A nanobody against a Microbacteriaceae 3-hydroxyacyl-CoA dehydrogenase

The starting design is a nanobody whose three binding loops sit against a largely helical surface of its target, 3-hydroxyacyl-CoA dehydrogenase from Microbacteriaceae.

The target sequence, possibly one domain of the protein: MPDPRPLVTNLARCVIEILAGARDIEQIARWVSDEVYRHLLKRCVLATRARSARSASAPRPTFSVGAVRLTEPDAGVVEAVVVMHGRARSRAVAIRLEAMGARWRATAIHVL

The starting nanobody: QVQLVESGGGLVQAGGSLRLSCAASGRTDEILAVGWFRQAPGKEREFVAAINFLDDSTYYADSVKGRFTISRDNAKNTVYLQMNSLKPEDTAVYYCAAINDLDFDGAKESDYAYWGQGTQVTVSS

Modelled complex:
Amino acid sequence: MPDPRPLVTNLARCVIEILAGARDIEQIARWVSDEVYRHLLKRCVLATRARSARSASAPRPTFSVGAVRLTEPDAGVVEAVVVMHGRARSRAVAIRLEAMGARWRATAIHVL
Amino acid sequence: QVQLVESGGGLVQAGGSLRLSCAASGRTDEILAVGWFRQAPGKEREFVAAINFLDDSTYYADSVKGRFTISRDNAKNTVYLQMNSLKPEDTAVYYCAAINDLDFDGAKESDYAYWGQGTQVTVSS
């Protein structure tokens, strides 16, 4: 299996950007399960309605990646927590990956 | 950020071989793909080969298929371009480049965020 660290780091950034309205969810659709996709889409609809008066997209939030913790509770399963450091506060993103053939796919994502 | 350093360029006779290396440092945990591009004098920079770190798939320009092989060594944060059966038209500066965004096309130059300084490859007839 490929190293999961690049995927979890990038998914964490993308999810924060998606929820802020700064990234199209379709840009990560191939890396998430249908369940995760629908969950994120519901969150995006609420956020998009609040922001839509002035632009087609919000400015991209600035975050840097902090700590990344990975565990492998079972074969073909990775559980990760990625800390993201923003200007005002830090956020943690919890991600579950499951193997799907030769690649990882996120089956759960929670912003904490 | 990510720094990329190419090495392994040089002068070789037609039909010969070279192996280029692209060593990555810095925030390498964000790299999703590495590609090689080349620019001959008076020409536009063109795609050569790429490797996707998320599924280990590889892509090649038609002009190098069967002759060039891209590979990586995860332990060393290094990507290699093995160039066999070299031709004079392969003469160029070779650049490695890296992608750090999930919305990418490995053959598309504009999707690459980080670039090396380049290494010269000269193939004599």
């Amino acid at each position: 299996m490929p190293d999961p660290r690049p995927l979890v780091t990038n998914l964490a950034r993308c999810v924060i950007e998606i929820l802020a309205g700064a990234r199209d969810i379709e840009q990560i659709a191939r890396w998430v399960s249908d369940e995760v996709y629908r969950h994120l889409l519901k969150r995006c609809v609420l956020a998009t309605r609040a922001r839509s008066a002035r632009s087609a997209s919000a400015p991209r939030p600035t975050f840097s990646v902090g700590a990344v913790r990975l565990t492998e509770p079972d074969a073909g399963v990775v559980e990760a927590v990625v800390v993201m450091h923003g200007r005002a506060r830090s956020r943690a993103v919890a991600i579950r990956l499951e193997a799907m053939g030769a690649r990882w796919r996120a089956t759960a994502i929670h912003v904490l | 950020q990510v720094q990329l350093v190419e090495s392994g360029g040089g002068l070789v006779q037609a039909g010969g071989s070279l192996r280029l290396s692209c060593a990555a440092s810095g925030r390498t945990d964000e790299i999703l793909a590495v590609g090689w591009f080349r620019q001959a004098p008076g020409k536009e920079r063109e795609f050569v080969a790429a490797i996707n770190f998320l599924d280990d798939s590889t892509y090649y320009a038609d002009s190098v298929k069967g002759r060039f092989t891209i590979s990586r060594d995860n332990a060393k944060n290094t990507v290699y371009l093995q160039m066999n059966s070299l031709k004079p038209e392969d003469t160029a500066v070779y650049y490695c480049a890296a992608i750090n965004d999930l919305d990418f096309d490995g053959a598309k130059e504009s999707d690459y965020a980080y670039w090396g300084q380049g290494t010269q490859v000269t193939v004599s007839s």

Residues are numbered sequentially along each chain, not by an antibody scheme. In CDR1, the binder's Glu30 pairs with the target's Arg13, while Leu32 rests nearby. Leu54 of CDR2 and Leu102 of CDR3 meet a hydrophobic patch around the target's Trp31. Also in CDR3, Asp101 pairs with the target's Arg23, and Asp103 lies against the target's Gln27.

All structures and binding changes here are computed predictions, with none confirmed by measurement. Each variant is made from and compared with the reference, the best design so far.

Problem. The binder's Leu54 lies against the target's Leu7 and Trp31. How does the Leu54 to Lys variant bind compared with the reference?

Solution. It is predicted to bind far more weakly, and Leu54 stays. No reliable pose emerges, but the likely cost is placing a charge, which prefers water, against hydrophobic side chains.

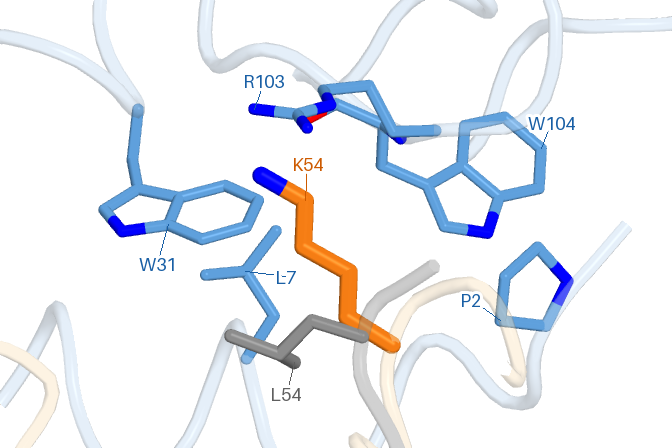
Leu54 to Lys is laid onto the reference pose, with the old side chain gray, the new one orange, and target residues including Leu7 and Trp31 blue. Dashes in these pictures mark polar contacts in a single prediction; only those that persist from model to model count as bonds in the text.

Problem. The binder's Asp29 only grazes the target's Arg5, Pro6 and Thr9. Would Asp29 to Val hurt binding?

Solution. No, the prediction shows no real effect, and the substitution is not kept. Valine settles against Arg5, and the binder's Asn100 gains a backbone hydrogen bond to the target's Arg13, while Leu102 loses contact with the target's Cys14. These changes may roughly cancel.

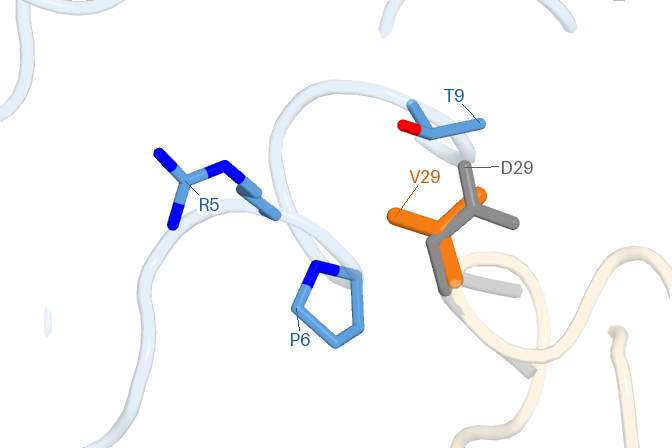
Asp29 to Val is shown beside the target's Arg5, Pro6 and Thr9.

Problem. The binder's Asp101 forms a salt bridge with the target's Arg23. Does Asp101 to Asn weaken binding?

Solution. Yes, it is predicted to, so Asp101 stays. The variant's placement is uncertain. Asparagine has nearly the shape of aspartate but is neutral, which suggests that the charge matters here.

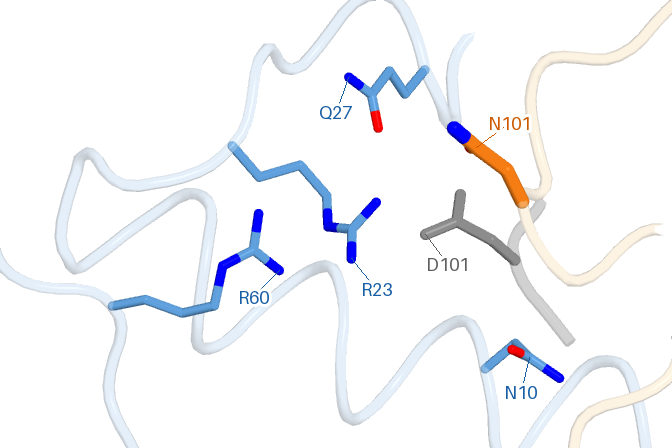
Asp101 to Asn is shown with the target's Asn10, Arg23, Gln27 and Arg60.

Problem. The binder's Leu32 rests on the target's Pro6 and Asn10. Does the Leu32 to Met variant gain or lose affinity?

Solution. It loses predicted affinity and is set aside. There is no dependable structure to inspect, but the longer, more flexible methionine may fit poorly in this space.

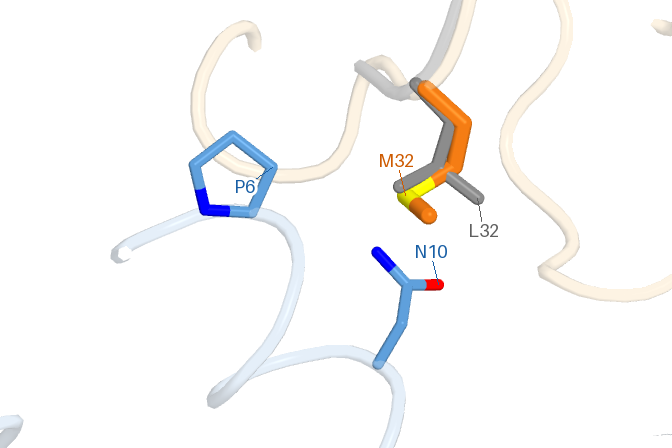
Leu32 to Met is shown beside the target's Pro6 and Asn10.

Problem. The binder's Ile31 brushes the target's Pro6, and Leu54 meets the target's Leu7 and Trp31. How does a variant with Ile31 to Tyr and Leu54 to Tyr compare with the reference?

Solution. Its modelled binding is weaker, and neither substitution is kept. The pose is unresolved. A bulky ring could crowd either site, and the two effects cannot be separated.

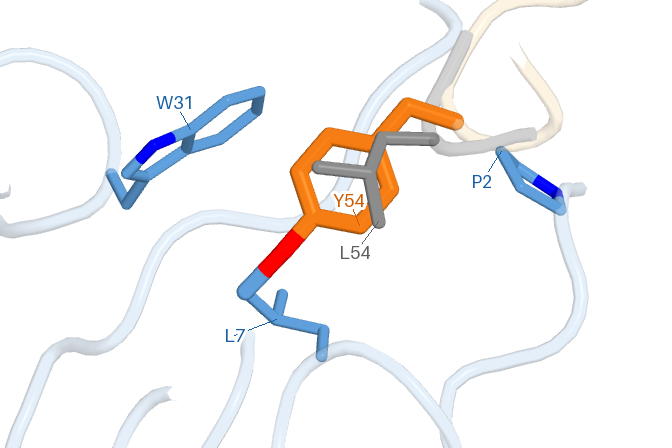
Leu54 to Tyr is shown with the target's Pro2, Leu7 and Trp31.

Problem. The binder's Leu102 nestles among the target's Asn10, Leu11, Cys14, Ile28 and Trp31. Would Leu102 to Ser hurt how the binder sticks?

Solution. Yes, it is predicted to hurt badly, and leucine stays. No convincing pose is found. Small, polar serine probably leaves this mostly hydrophobic pocket unfilled.

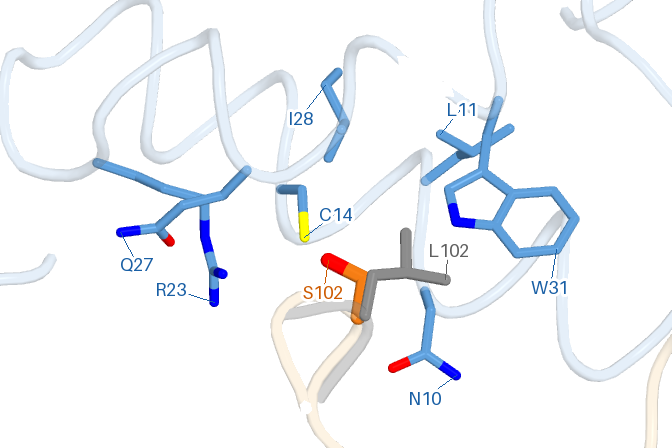
Leu102 to Ser is laid onto the reference pose among target residues including Leu11, Cys14, Ile28 and Trp31.

Problem. The binder's Glu30 contacts the target's Thr9, makes a backbone hydrogen bond to Asn10 and forms a salt bridge with Arg13. Does Glu30 to Arg weaken binding?

Solution. Yes, computed binding weakens, and the reference stands. The new contacts cannot be assigned, but reversing the charge plausibly sets up repulsion with Arg13.

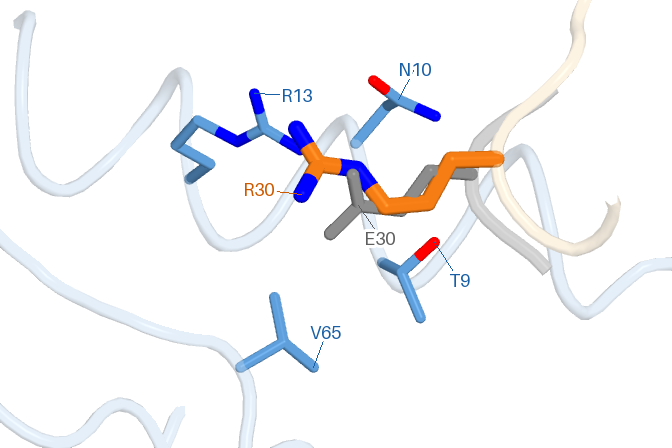
Glu30 to Arg is shown with the target's Thr9, Asn10, Arg13 and Val65.

Problem. The binder's Leu32 touches the target's Pro6 and Asn10, while Leu102 fills the pocket beside the target's Trp31. With Leu32 to Asn and Leu102 to Phe together, is affinity gained or lost?

Solution. Predicted affinity is lost, and both leucines remain. The variant has no trustworthy pose. Phenylalanine may be too large for the pocket, asparagine too polar beside Pro6, or both.

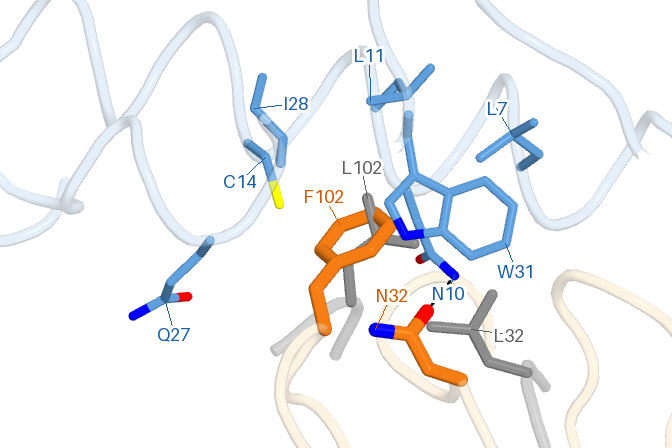
The variant with Leu102 to Phe and Leu32 to Asn is shown near target residues including Asn10, Leu11 and Trp31.

Problem. Consider again the binder's Leu32, against the target's Pro6 and Asn10. How does the Leu32 to Val variant bind compared with the reference?

Solution. It is predicted to bind more tightly and becomes the reference. Valine itself only skims Pro6 and Asn10. However, the binder's Arg27 now lies against the target's Val65 and hydrogen bonds to its backbone, and Glu30 presses against the target's Arg13. A shorter side chain may let the rest of CDR1 settle more favorably.

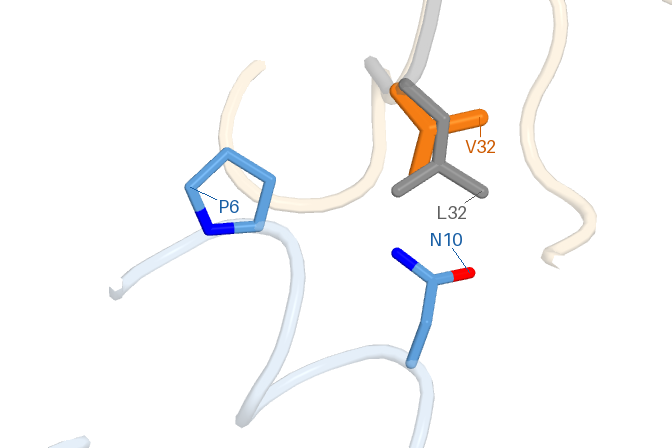
Leu32 to Val is shown beside the target's Pro6 and Asn10.

Problem. The binder's Phe104 makes glancing contact with the target's Arg30. Would Phe104 to Trp hurt binding?

Solution. Yes, it is expected to, and Phe104 stays. Tryptophan finds no lasting contact, and the binder's Arg27 and Glu30 lose their packing against the target's Val65 and Arg13, respectively. The larger ring may shift how the loops sit.

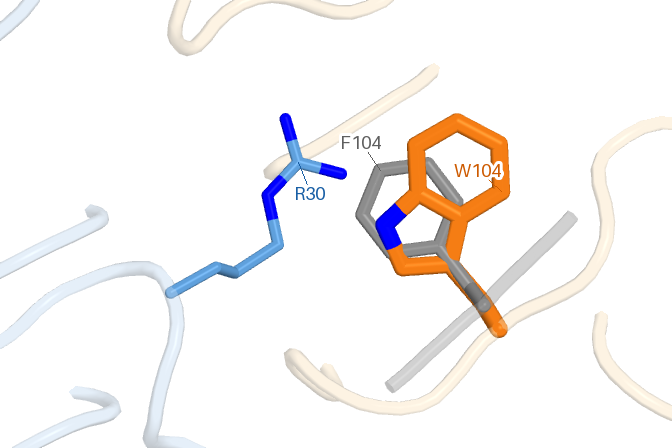
Phe104 to Trp is shown with the target's Arg30.

Problem. The binder's Asp103 lies against the target's Gln27. Does Asp103 to Phe weaken binding?

Solution. No, it strengthens predicted binding, and this variant becomes the reference. Phenylalanine keeps the contact with Gln27, perhaps covering it more broadly and shedding water more easily than aspartate. Elsewhere, the binder's Asp29 gains packing against the target's Arg5, while Glu30 loses packing against the target's Arg13.

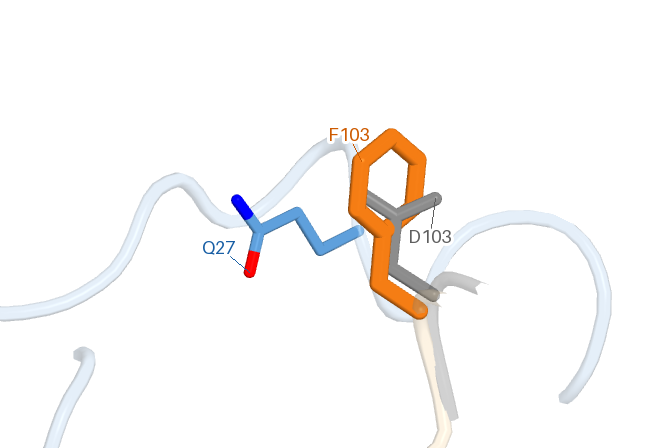
Asp103 to Phe is shown beside the target's Gln27.

Problem. In the current reference, the binder's Arg27 only lightly touches the target's Val65 and Gly66, and Phe53 grazes the target's Pro2. Does a variant with Arg27 to Ile and Phe53 to Trp gain or lose affinity?

Solution. It loses computed affinity and is dropped. Ile27 holds no consistent contact, and Trp53 still only grazes Pro2. Losing arginine's reach and hydrogen bonding may matter, although neither substitution is tested alone.

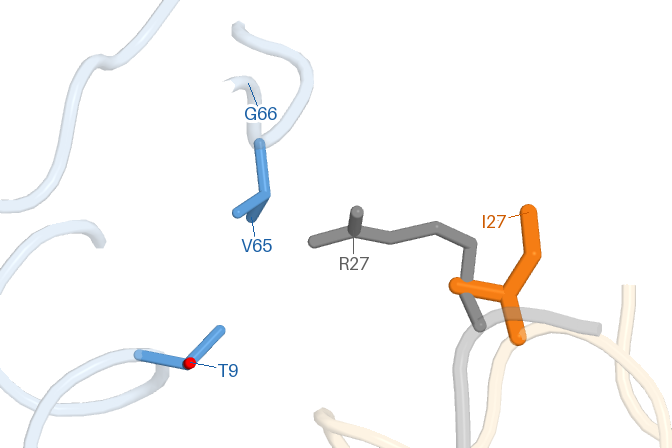
Arg27 to Ile is shown with the target's Thr9, Val65 and Gly66.

Problem. The binder's Leu54 now contacts the target's Pro6, Leu7 and Trp31. How does the Leu54 to Gln variant compare with the reference?

Solution. It is predicted to bind far more weakly, so leucine stays. No clear pose emerges. Since neutral glutamine fares badly just as lysine does, the patch probably disfavors polar groups generally.

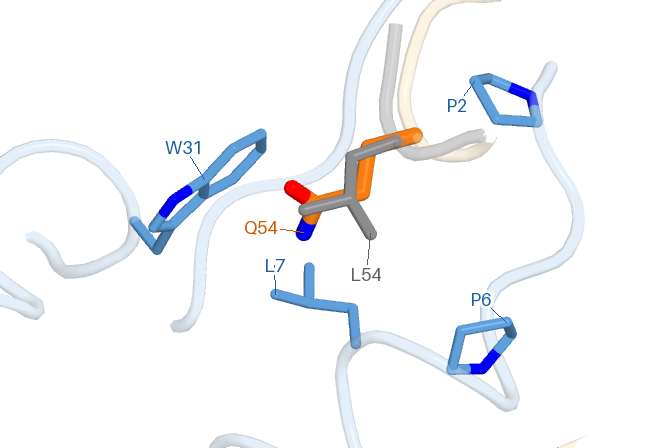
Leu54 to Gln is laid onto the reference pose beside the target's Pro2, Pro6, Leu7 and Trp31.

Problem. The binder's Asp101 pairs with the target's Arg23, and Leu102 sits among the target's Leu7, Asn10, Leu11, Cys14 and Trp31. Would Asp101 to Thr with Leu102 to Pro hurt binding?

Solution. Yes, the predicted loss is large, and neither is kept. The binder cannot be placed reliably. Removing the charge, reducing the packing and constraining the backbone with proline could all contribute.

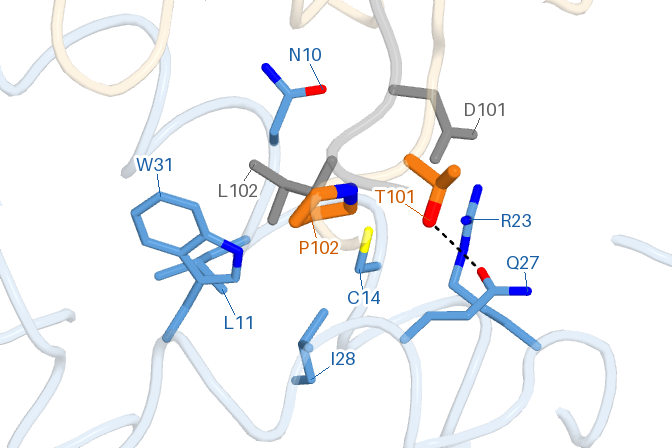
The variant with Leu102 to Pro and Asp101 to Thr is shown near target residues including Leu11, Arg23 and Trp31.

Problem. The binder's Glu30 retains its backbone hydrogen bond to the target's Asn10 and its salt bridge with Arg13, while Asp56 scarcely reaches the target's Pro2. Does Glu30 to Leu with Asp56 to Arg weaken binding?

Solution. No, modelled binding strengthens, and both substitutions enter the reference. Leu30 gives up the salt bridge but keeps the backbone bond and meets the target's Val65. Arg56 lies against Pro2 and hydrogen bonds to the backbone of the target's Met1. Either substitution or both could explain the gain, and in this combination the salt bridge appears dispensable.

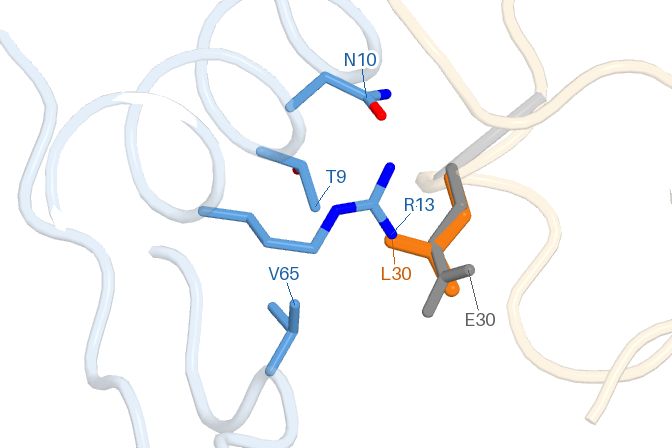
Glu30 to Leu is shown with the target's Thr9, Asn10, Arg13 and Val65.

Problem. The binder's Ile31 brushes the target's Pro6, and Leu102 occupies the pocket lined by the target's Leu7, Asn10, Leu11, Cys14 and Trp31. Does a variant with Ile31 to Thr and Leu102 to Ile gain or lose affinity?

Solution. Neither; predicted affinity is about the same, and the reference stands. Thr31 still brushes Pro6. Ile102 keeps the pocket contacts except Leu7 and makes a backbone hydrogen bond to Asn10. The binder's Leu30 gains packing against Asn10 and Asp101 a salt bridge with the target's Arg13, while Arg27 loses packing against the target's Val65. The pocket seems to accept a similar aliphatic side chain.

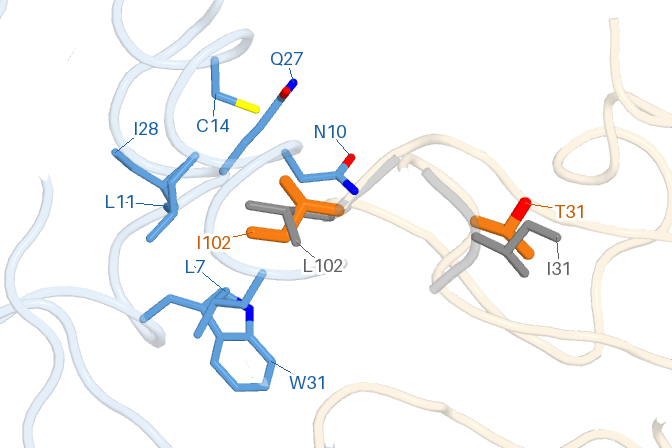
The variant with Leu102 to Ile and Ile31 to Thr is shown near target residues including Asn10, Leu11, Cys14 and Trp31.

The best design overall carries Glu30 to Leu, Leu32 to Val, Asp56 to Arg and Asp103 to Phe. It is predicted to bind far better than the starting design, and its interface is modelled with confidence.

Its sequence: QVQLVESGGGLVQAGGSLRLSCAASGRTDLIVAVGWFRQAPGKEREFVAAINFLDRSTYYADSVKGRFTISRDNAKNTVYLQMNSLKPEDTAVYYCAAINDLFFDGAKESDYAYWGQGTQVTVSS

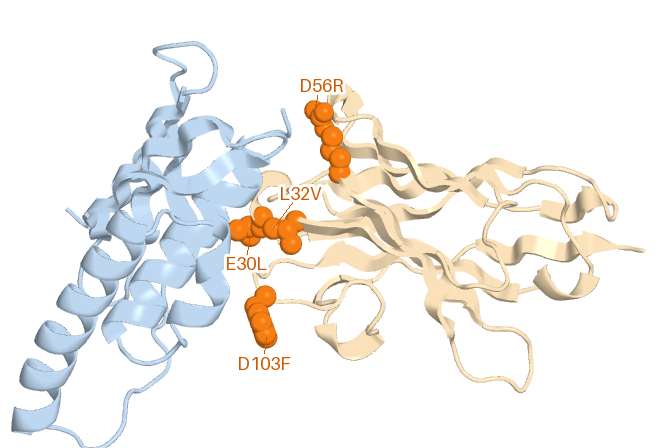
The whole final complex is shown with the target pale blue, the binder pale orange, and side chains that differ from the start as orange spheres.

What, then, does this target want from a binder? The predictions favor medium-sized aliphatic side chains against its hydrophobic surface around Leu7, Leu11 and Trp31: leucine at binder position 54, and leucine or perhaps isoleucine at 102. Beside these, they favor a negative charge at 101, facing the target's Arg23.

Around that core, they favor compact valine at binder position 32 and phenylalanine at 103. Leu30 and Arg56 are favored as a pair, reaching the target's Val65 and N-terminus respectively, and the binder's Arg27 appears worth keeping near Val65.

The predictions argue most strongly against polar side chains at binder positions 54 and 102. They also disfavor neutralizing 101, arginine at 30, methionine at 32 and tryptophan at 104. Aromatic rings at 54 or 102 and proline at 102 look unpromising too, though that evidence comes only from paired substitutions.